The starting design is a nanobody directed at a bacterial NifU-family FeS assembly protein of the SUF system. It sits across the target's strands and an adjoining loop, mainly using CDR2 and CDR3.

Target sequence: MDIYAQNIIDHYHAPHNCGRLSEPKLSSSQVNISCGDQIVVDMKIEDDKIKDLKFEADGCAISIAAMSLLSDYLLNKNKAEVLALKYQDILNILGVPVAERRYKCVLLGLLAVQNIILKAENNPERTWDDLL

Starting nanobody: QVKLEESGGGLVQAGRSLRLSCAASEHPSSTSVMGWFRQAPGKERESVAVIIWGYGTTSYADSVKGRFTISRDNAKKTLYLQMNSLKPEDTAVYYCAAKNGVRGDFDSWGQGTQVTVSS

Predicted structure:
């Protein structure tokens, strides 16, 4: 088994940054209408940087592993860096091919995260296609 | 296994409204996803709307956005679908379904309620 496939299995079974944050915090949740996978993300942003992040999810291995890996990447990133991330960036983090029909599994966490920032700035929330 | 019972279906003229209800036998968990699905004759069953029970986050099929509203009443253990501006294309059997936070598909289904929209 290659290192990327093992990484998916590891992050699926023991995801990083699981849980909820205490107040004050920013939060967003997201649900994939096709399968009912869902996530809630809590975040603390200070000085334009992500200082803390936790999530809870019920989803497929790709959804959970993608968010677990993303959660490690996001710490200390600024808002603009986070809003620039797209579908291909998450595929690169995963390191494995994902069938096109499963793109919402890949994006579940990223969409929730970006919409935390957008809501806090009073900007329109994004949809799945905005991140492709 | 939670039991789900739909009600509120019927025959209605186009442009009118109808409200569906789905009573659950047990309290859904806060992380459960519940939803409404529909199946028209000769077509595959499709998702209409879903809600995360505890968080209230919703998602809608494009064909019903702006016309249908999913909601829930936690005290009554009841899911609702308010269907406004009904069209003949909305004619289908409507099903309530639940995914109780366990990794997998929607695993609890109601028996369905017929909605027929006449022109």
């Amino acid at each position: 088994m290659d290192i990327y496939a093992q990484n998916i299995i590891d992050h699926y079974h023991a995801p990083h940054n699981c849980g909820r944050l205490s107040e004050p915090k920013l939060s967003s949740s997201q649900v994939n209408i096709s399968c009912g996978d869902q996530i809630v993300v809590d975040m603390k942003i200070e000085d334009d940087k992500i200082k803390d992040l936790k999530f809870e999810a019920d989803g497929c291995a790709i959804s959970i592993a993608a968010m677990s890996l993303l959660s490690d990447y996001l710490l200390n990133k600024n808002k603009a860096e986070v809003l620039a991330l797209k579908y291909q960036d998450i595929l690169n983090i995963l390191g494995v091919p994902v069938a096109e029909r499963r793109y919402k599994c890949v994006l579940l966490g990223l969409l929730a995260v970006q919409n935390i920032i957008l809501k806090a700035e009073n900007n329109p929330e994004r949809t799945w296609d905005d991140l492709l | 296994q939670v039991k789900l019972e739909e009600s509120g279906g019927g025959l209605v003229q186009a442009g009118r409204s109808l409200r569906l209800s789905c009573a659950a036998s047990e309290h859904p968990s806060s992380t459960s996803v519940m939803g409404w699905f529909r199946q028209a004759p000769g077509k595959e069953r499709e998702s209409v709307a879903v809600i995360i029970w505890g968080y209230g986050t919703t998602s809608y099929a494009d064909s019903v956005k702006g016309r249908f509203t999913i909601s829930r009443d936690n005290a009554k253990k009841t899911l609702y679908l308010q269907m406004n501006s009904l069209k003949p294309e909305d004619t289908a059997v409507y099903y309530c379904a639940a995914k109780n936070g366990v990794r997998g598909d929607f695993d609890s289904w109601g028996q369905g309620t017929q909605v027929t929209v006449s022109s």

All structures and binding verdicts here are predictions, untested by experiment. Numbering is sequential along each chain, not by an antibody scheme, and residues are the binder's unless assigned to the target.

In CDR2, Val50 and Ile52 cover target Val31, while Tyr55 and Thr57 hydrogen-bond to target Arg20 and Ser29, respectively. In CDR3, Lys99 forms a salt bridge with target Asp37, and Arg103 rests on target Tyr12. CDR1 and framework Ser47 add further contacts.

## Mutant 1

Q: Do Ser59→Thr and Phe106→Tyr make the association less stable?

A: Yes, it is predicted to be far less stable. Ser59 in CDR2 grazes target Val31 and Ile33, and Phe106 in CDR3 lies against target Gly36. Adding a methyl and a hydroxyl leaves no reliable binding mode, and neither can be blamed alone. The starting design remains the current lead.

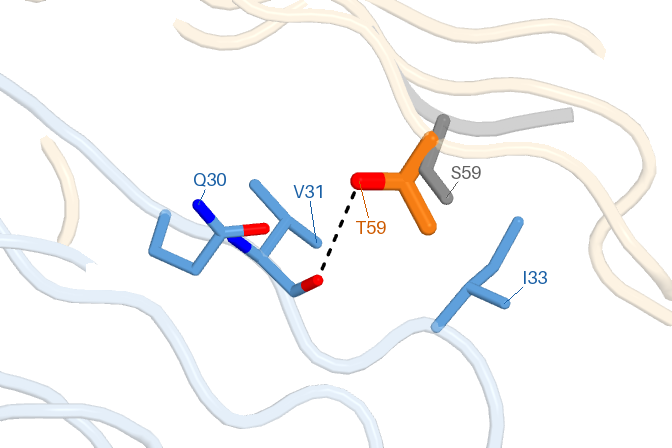
Ser59→Thr beside target Gln30, Val31 and Ile33, with the old side chain gray, the new one orange and target residues blue. Each close-up shows one of several predicted models, with close polar atoms joined by dashes; some don't hold up in repeat predictions, and the text doesn't count them.

## Mutant 2

Q: Is binding worse or better with Ile52→Tyr?

A: Far worse, by prediction. Ile52 packs against target Val31 and Gln38, whereas the mutant cannot be placed with confidence. Tyrosine's hydroxyl may be unwelcome on this partly hydrophobic surface.

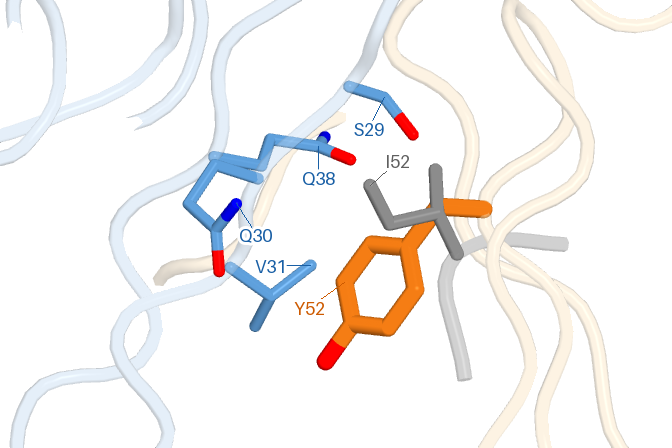
Ile52→Tyr near target Ser29, Val31 and Gln38.

## Mutant 3

Q: Would Thr57→Leu with Val102→Phe tighten or loosen the grip?

A: Loosen it greatly, in the model. Thr57 hydrogen-bonds to target Ser29, and the backbone of Val102, in CDR3, to target Asp58. Leucine lacks threonine's hydroxyl, but with two substitutions and no dependable complex, the cause stays open.

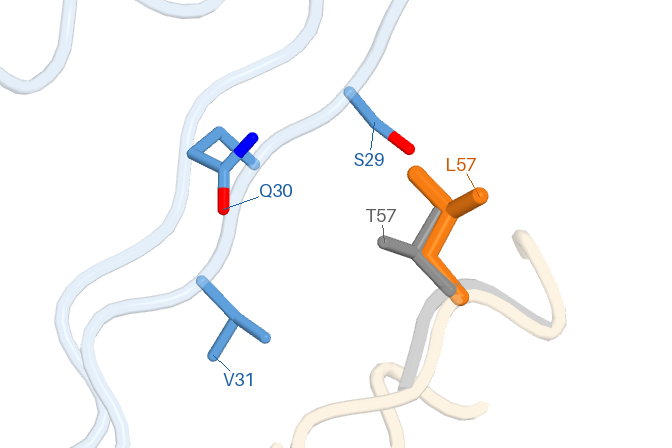
Thr57→Leu overlaid on the earlier pose, beside target Ser29, Gln30 and Val31.

## Mutant 4

Q: Is Val102→Ser an upgrade?

A: Yes, a predicted upgrade, and it becomes the current lead. The backbone hydrogen bond to target Asp58 gives way to a faint touch, so contacts do not explain the gain. Shedding a hydrophobic side chain beside an acid may help.

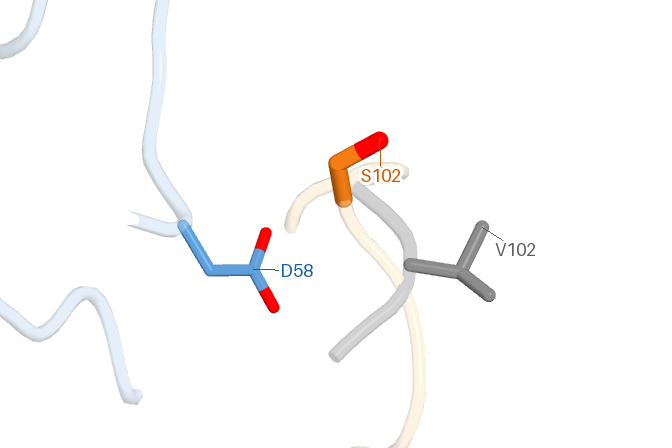
Val102→Ser next to target Asp58.

## Mutant 5

Q: With Ser102 in place, does Ile52→Tyr give a better, worse or equivalent binder?

A: A far worse predicted binder. Isoleucine's fit against target Val31 and Gln38 is again replaced by an uncertain placement, so Ser102 does not rescue tyrosine.

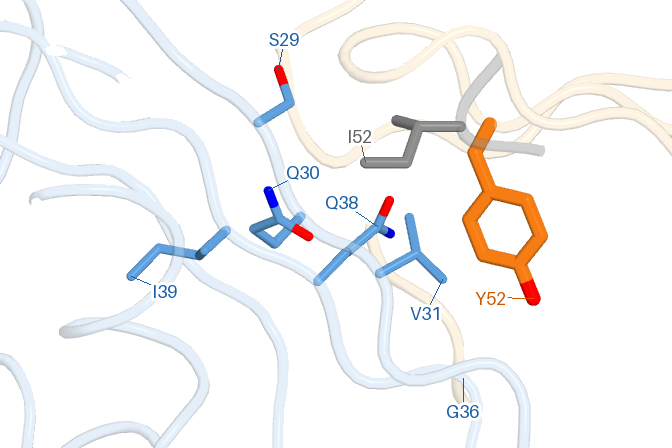
Ile52→Tyr among target Val31, Gly36, Gln38 and Ile39.

## Mutant 6

Q: What's the verdict on Ile52→Lys?

A: Unfavourable, with much weaker predicted binding. No convincing complex emerges. Lysine would bring a charge to where isoleucine covers target Val31 and Gln38, and burying it is probably costly.

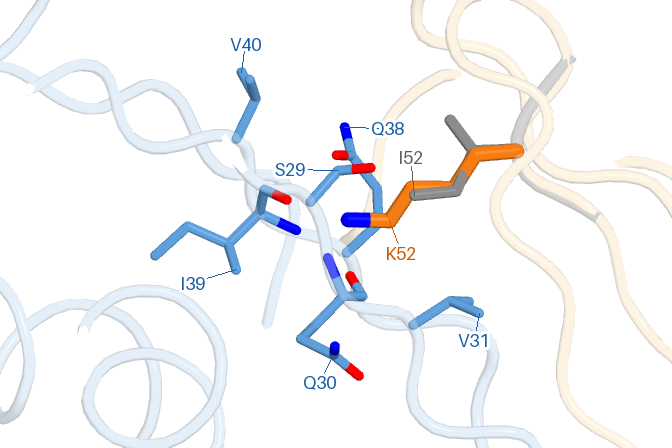
Ile52→Lys overlaid on the earlier pose, near target Val31, Gln38 and Val40.

## Mutant 7

Q: Does Ser102→Arg destabilize the association?

A: No, computed stability is about the same. Arginine lies against target Asp58, which serine only brushes, but forms no salt bridge despite the opposite charges. The current lead keeps Ser102.

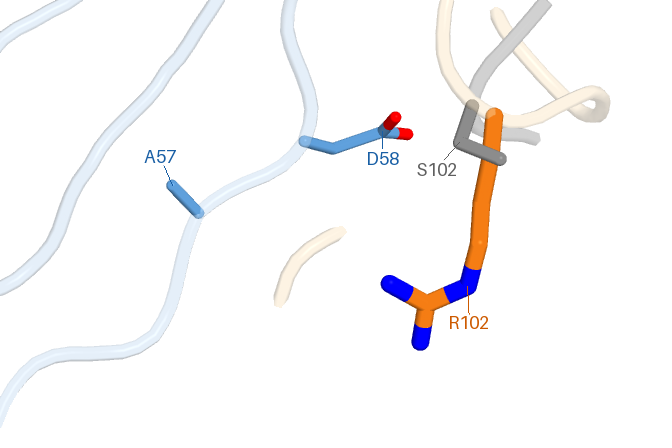
Ser102→Arg beside target Ala57 and Asp58.

## Mutant 8

Q: Is binding worse or better with Ile52→Leu and Ser102→Phe?

A: It is predicted to be far worse. The current lead meets target Val31 and Gln38 through Ile52 and skims target Asp58 through Ser102, but the mutant has no trustworthy placement. Leucine's different branching or a greasy ring beside the acid could be responsible.

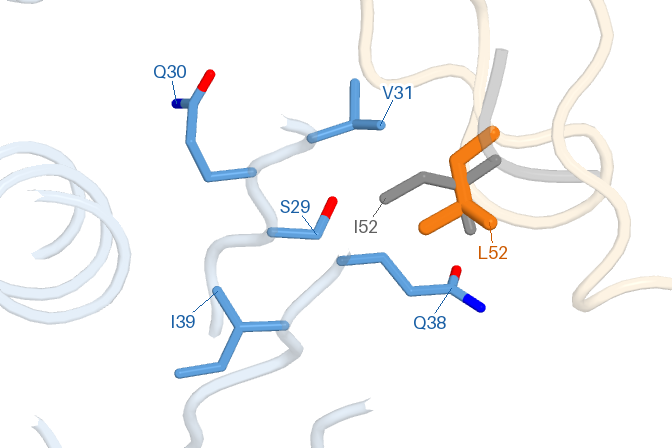
Ile52→Leu near target Ser29, Val31 and Gln38.

## Mutant 9

Q: Would Ser59→Tyr tighten or loosen the grip?

A: It is expected to loosen it sharply. Serine makes only glancing contact with target Val31 and Ile33, and with tyrosine the model settles on no clear arrangement. The ring may not fit here.

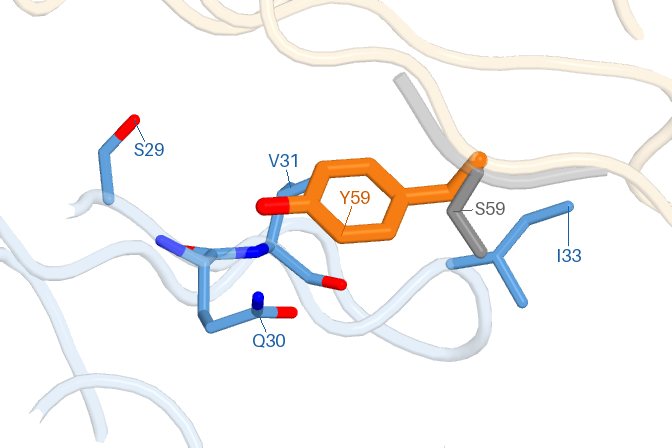
Ser59→Tyr overlaid on the earlier pose, beside target Val31 and Ile33.

## Mutant 10

Q: Is Tyr55→Ala an upgrade?

A: No, a predicted downgrade. Tyrosine hydrogen-bonds to target Arg20 and spreads over target Ser29 and Val40. Alanine, with neither hydroxyl nor ring, keeps just a trace of the contact with target Ser29.

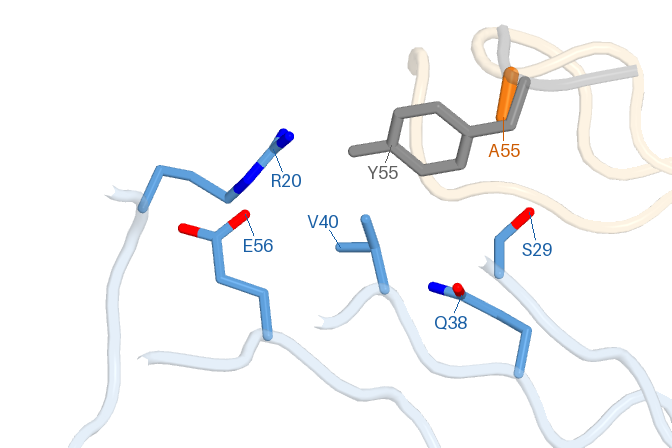
Tyr55→Ala facing target Arg20, Ser29 and Val40.

## Mutant 11

Q: Does Ile52→Val give a better, worse or equivalent binder?

A: Equivalent, as modelled. Valine is one carbon smaller but similarly branched and nonpolar, and still meets target Val31 and Gln38. The Thr31 backbone loses its hydrogen bond to target Gln38 at no evident cost. The current lead keeps Ile52.

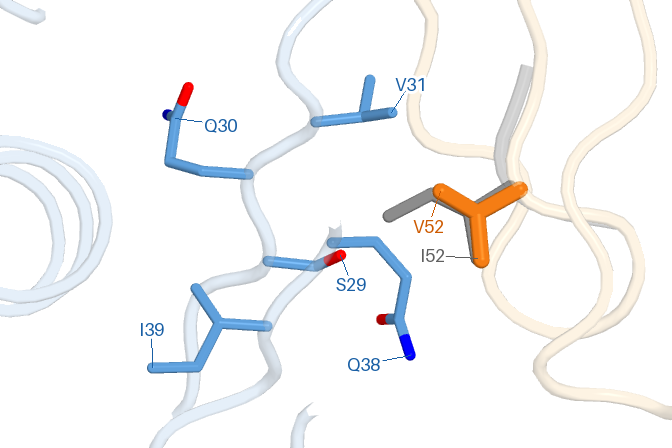
Ile52→Val near target Val31 and Gln38.

## Mutant 12

Q: What's the verdict on Tyr55→Asn with Ser59→Leu?

A: Unfavourable, with far weaker computed binding. Asparagine is probably too short to span target Arg20, Ser29 and Val40 as tyrosine does, and leucine removes a polar group beside target Val31 and Ile33. No reliable structure emerges, and their effects cannot be separated.

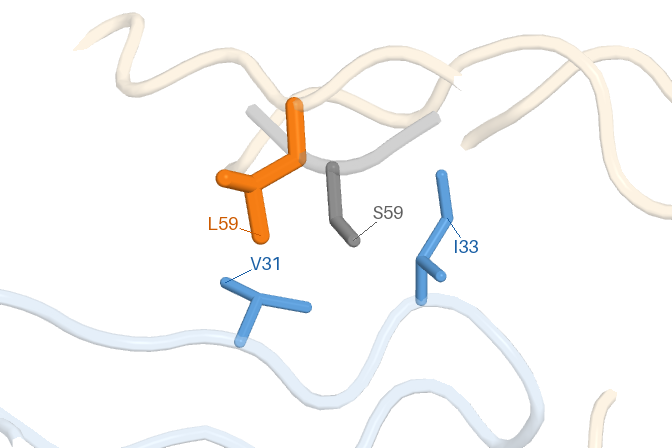
Ser59→Leu beside target Val31 and Ile33.

## Mutant 13

Q: Does Tyr55→Ile make the association less stable?

A: Yes, predicted stability falls. Like alanine, isoleucine loses target Arg20 and Val40 and scarcely reaches target Ser29. Hydrophobicity alone apparently cannot replace tyrosine's length and hydroxyl.

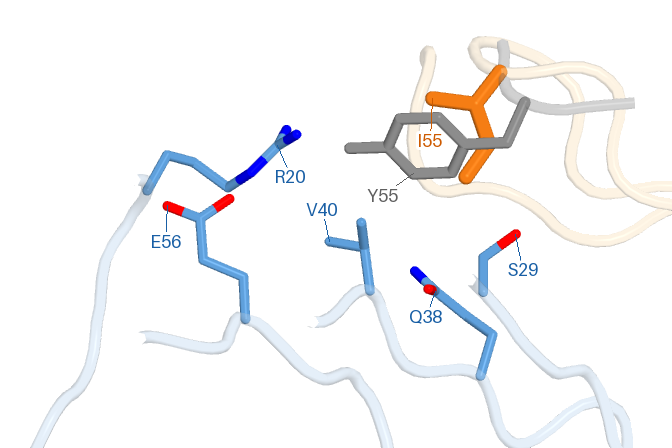
Tyr55→Ile facing target Arg20, Ser29 and Val40.

## Mutant 14

Q: Is binding worse or better with Ser102→Gly?

A: Neither; predicted binding is essentially unchanged. Glycine turns a light touch on target Asp58 into a backbone hydrogen bond, while Thr31 loses its bond to target Gln38. Position 102 seems not to need a side chain, though the current lead retains serine.

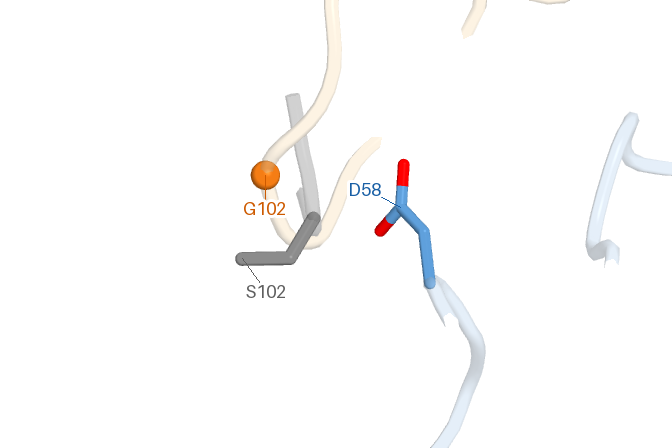
Ser102→Gly next to target Asp58.

## Mutant 15

Q: Would Ser59→Asp tighten or loosen the grip?

A: Tighten it, by prediction, and this mutant becomes the current lead. Where serine grazes target Val31 and Ile33, aspartate packs against both and against target Trp128. It also hydrogen-bonds to the target's Ile33 backbone and Trp128, and forms a salt bridge with target Lys104.

A compact carboxylate seems to suit these partners in a way that threonine, leucine and tyrosine cannot. The gain comes despite two lost hydrogen bonds, from Thr31 to target Gln38 and from Ser47 to target Ile33.

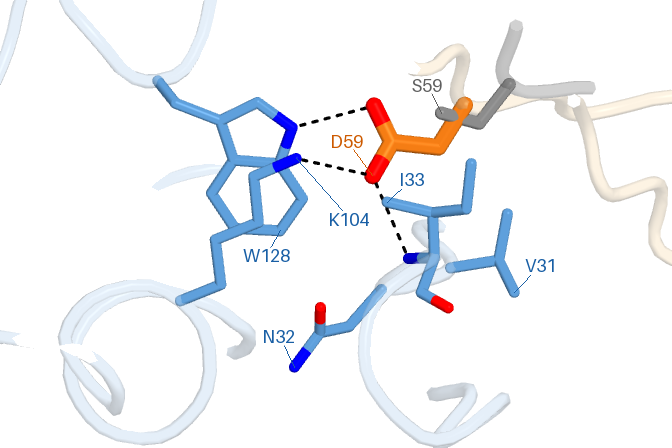
Ser59→Asp among target Val31, Ile33, Lys104 and Trp128.

## Mutant 16

Q: Is Val50→Trp an upgrade?

A: No, the model makes it a downgrade. Tryptophan keeps valine's contacts with target Val31 and Ile33 and adds target Gly36, while Tyr55 picks up target Ser27 and Ser28. However, Val33 leaves target Val31, Ile52 leaves target Gln38, and Asp59 loses its salt bridge to target Lys104. The large ring probably shifts its neighbours out of more useful contacts, and Val50 stays.

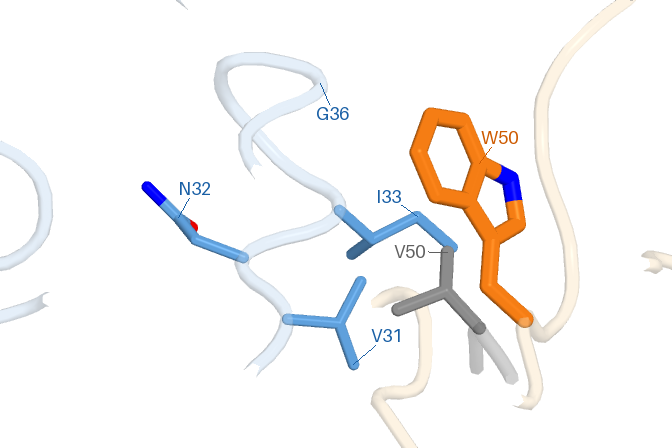
Val50→Trp beside target Val31, Ile33 and Gly36.

## Mutant 17

Q: Do Ser30→Asp and Ile52→Phe give a better, worse or equivalent binder?

A: A better predicted binder, which becomes the current lead. Position 30, in CDR1, has no lasting target contact before or after. Phenylalanine keeps target Val31 and Gln38 and extends to target Ser29 and Val40, while Thr31 regains its bond to target Gln38.

Broader packing is a plausible cause, but neither substitution is tested alone. The contrast with tyrosine may reflect its hydroxyl, although those mutants also lack Asp30 and Asp59.

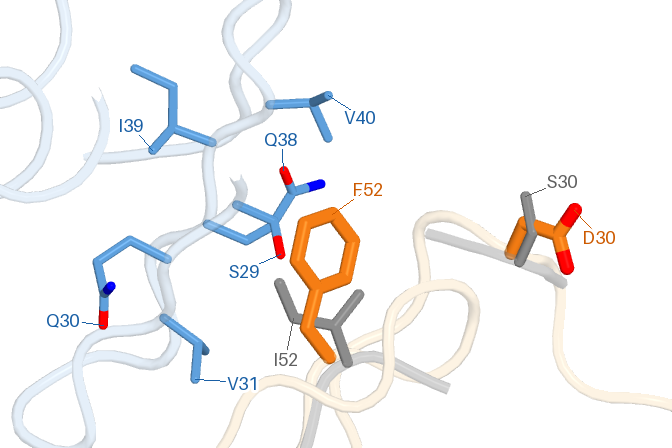
Ile52→Phe and Ser30→Asp, with target Ser29, Val31, Gln38 and Val40.

## The resulting design

Mutant 17 is the best overall. It carries Ser30→Asp, Ile52→Phe, Ser59→Asp and Val102→Ser, and is predicted to bind far better than the start, with a confidently modelled interface.

Final nanobody: QVKLEESGGGLVQAGRSLRLSCAASEHPSDTSVMGWFRQAPGKERESVAVIFWGYGTTDYADSVKGRFTISRDNAKKTLYLQMNSLKPEDTAVYYCAAKNGSRGDFDSWGQGTQVTVSS

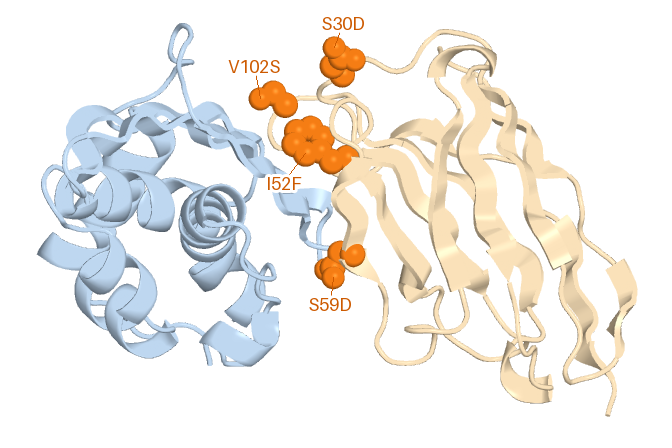
The whole final complex, with the target pale blue, the binder pale orange and side chains that differ from the start as orange spheres.

## What this target wants

The predictions favor nonpolar cover for target Val31: a compact valine at 50, and isoleucine, valine or, in the best design alongside Asp30, phenylalanine at 52. Around that patch they favor specific polar partners, with Tyr55 reaching target Arg20 and Asp59 engaging target Lys104 and Trp128. Serine, glycine and arginine serve about equally at 102. Val33, Thr57, Lys99, Arg103 and Phe106 also line the interface, though none is varied alone.

The predictions disfavor tryptophan at 50, tyrosine or lysine at 52, shorter side chains at 55 and tyrosine at 59. Phenylalanine at 102 and threonine or leucine at 59 are suspect too, but each appears only with a second substitution.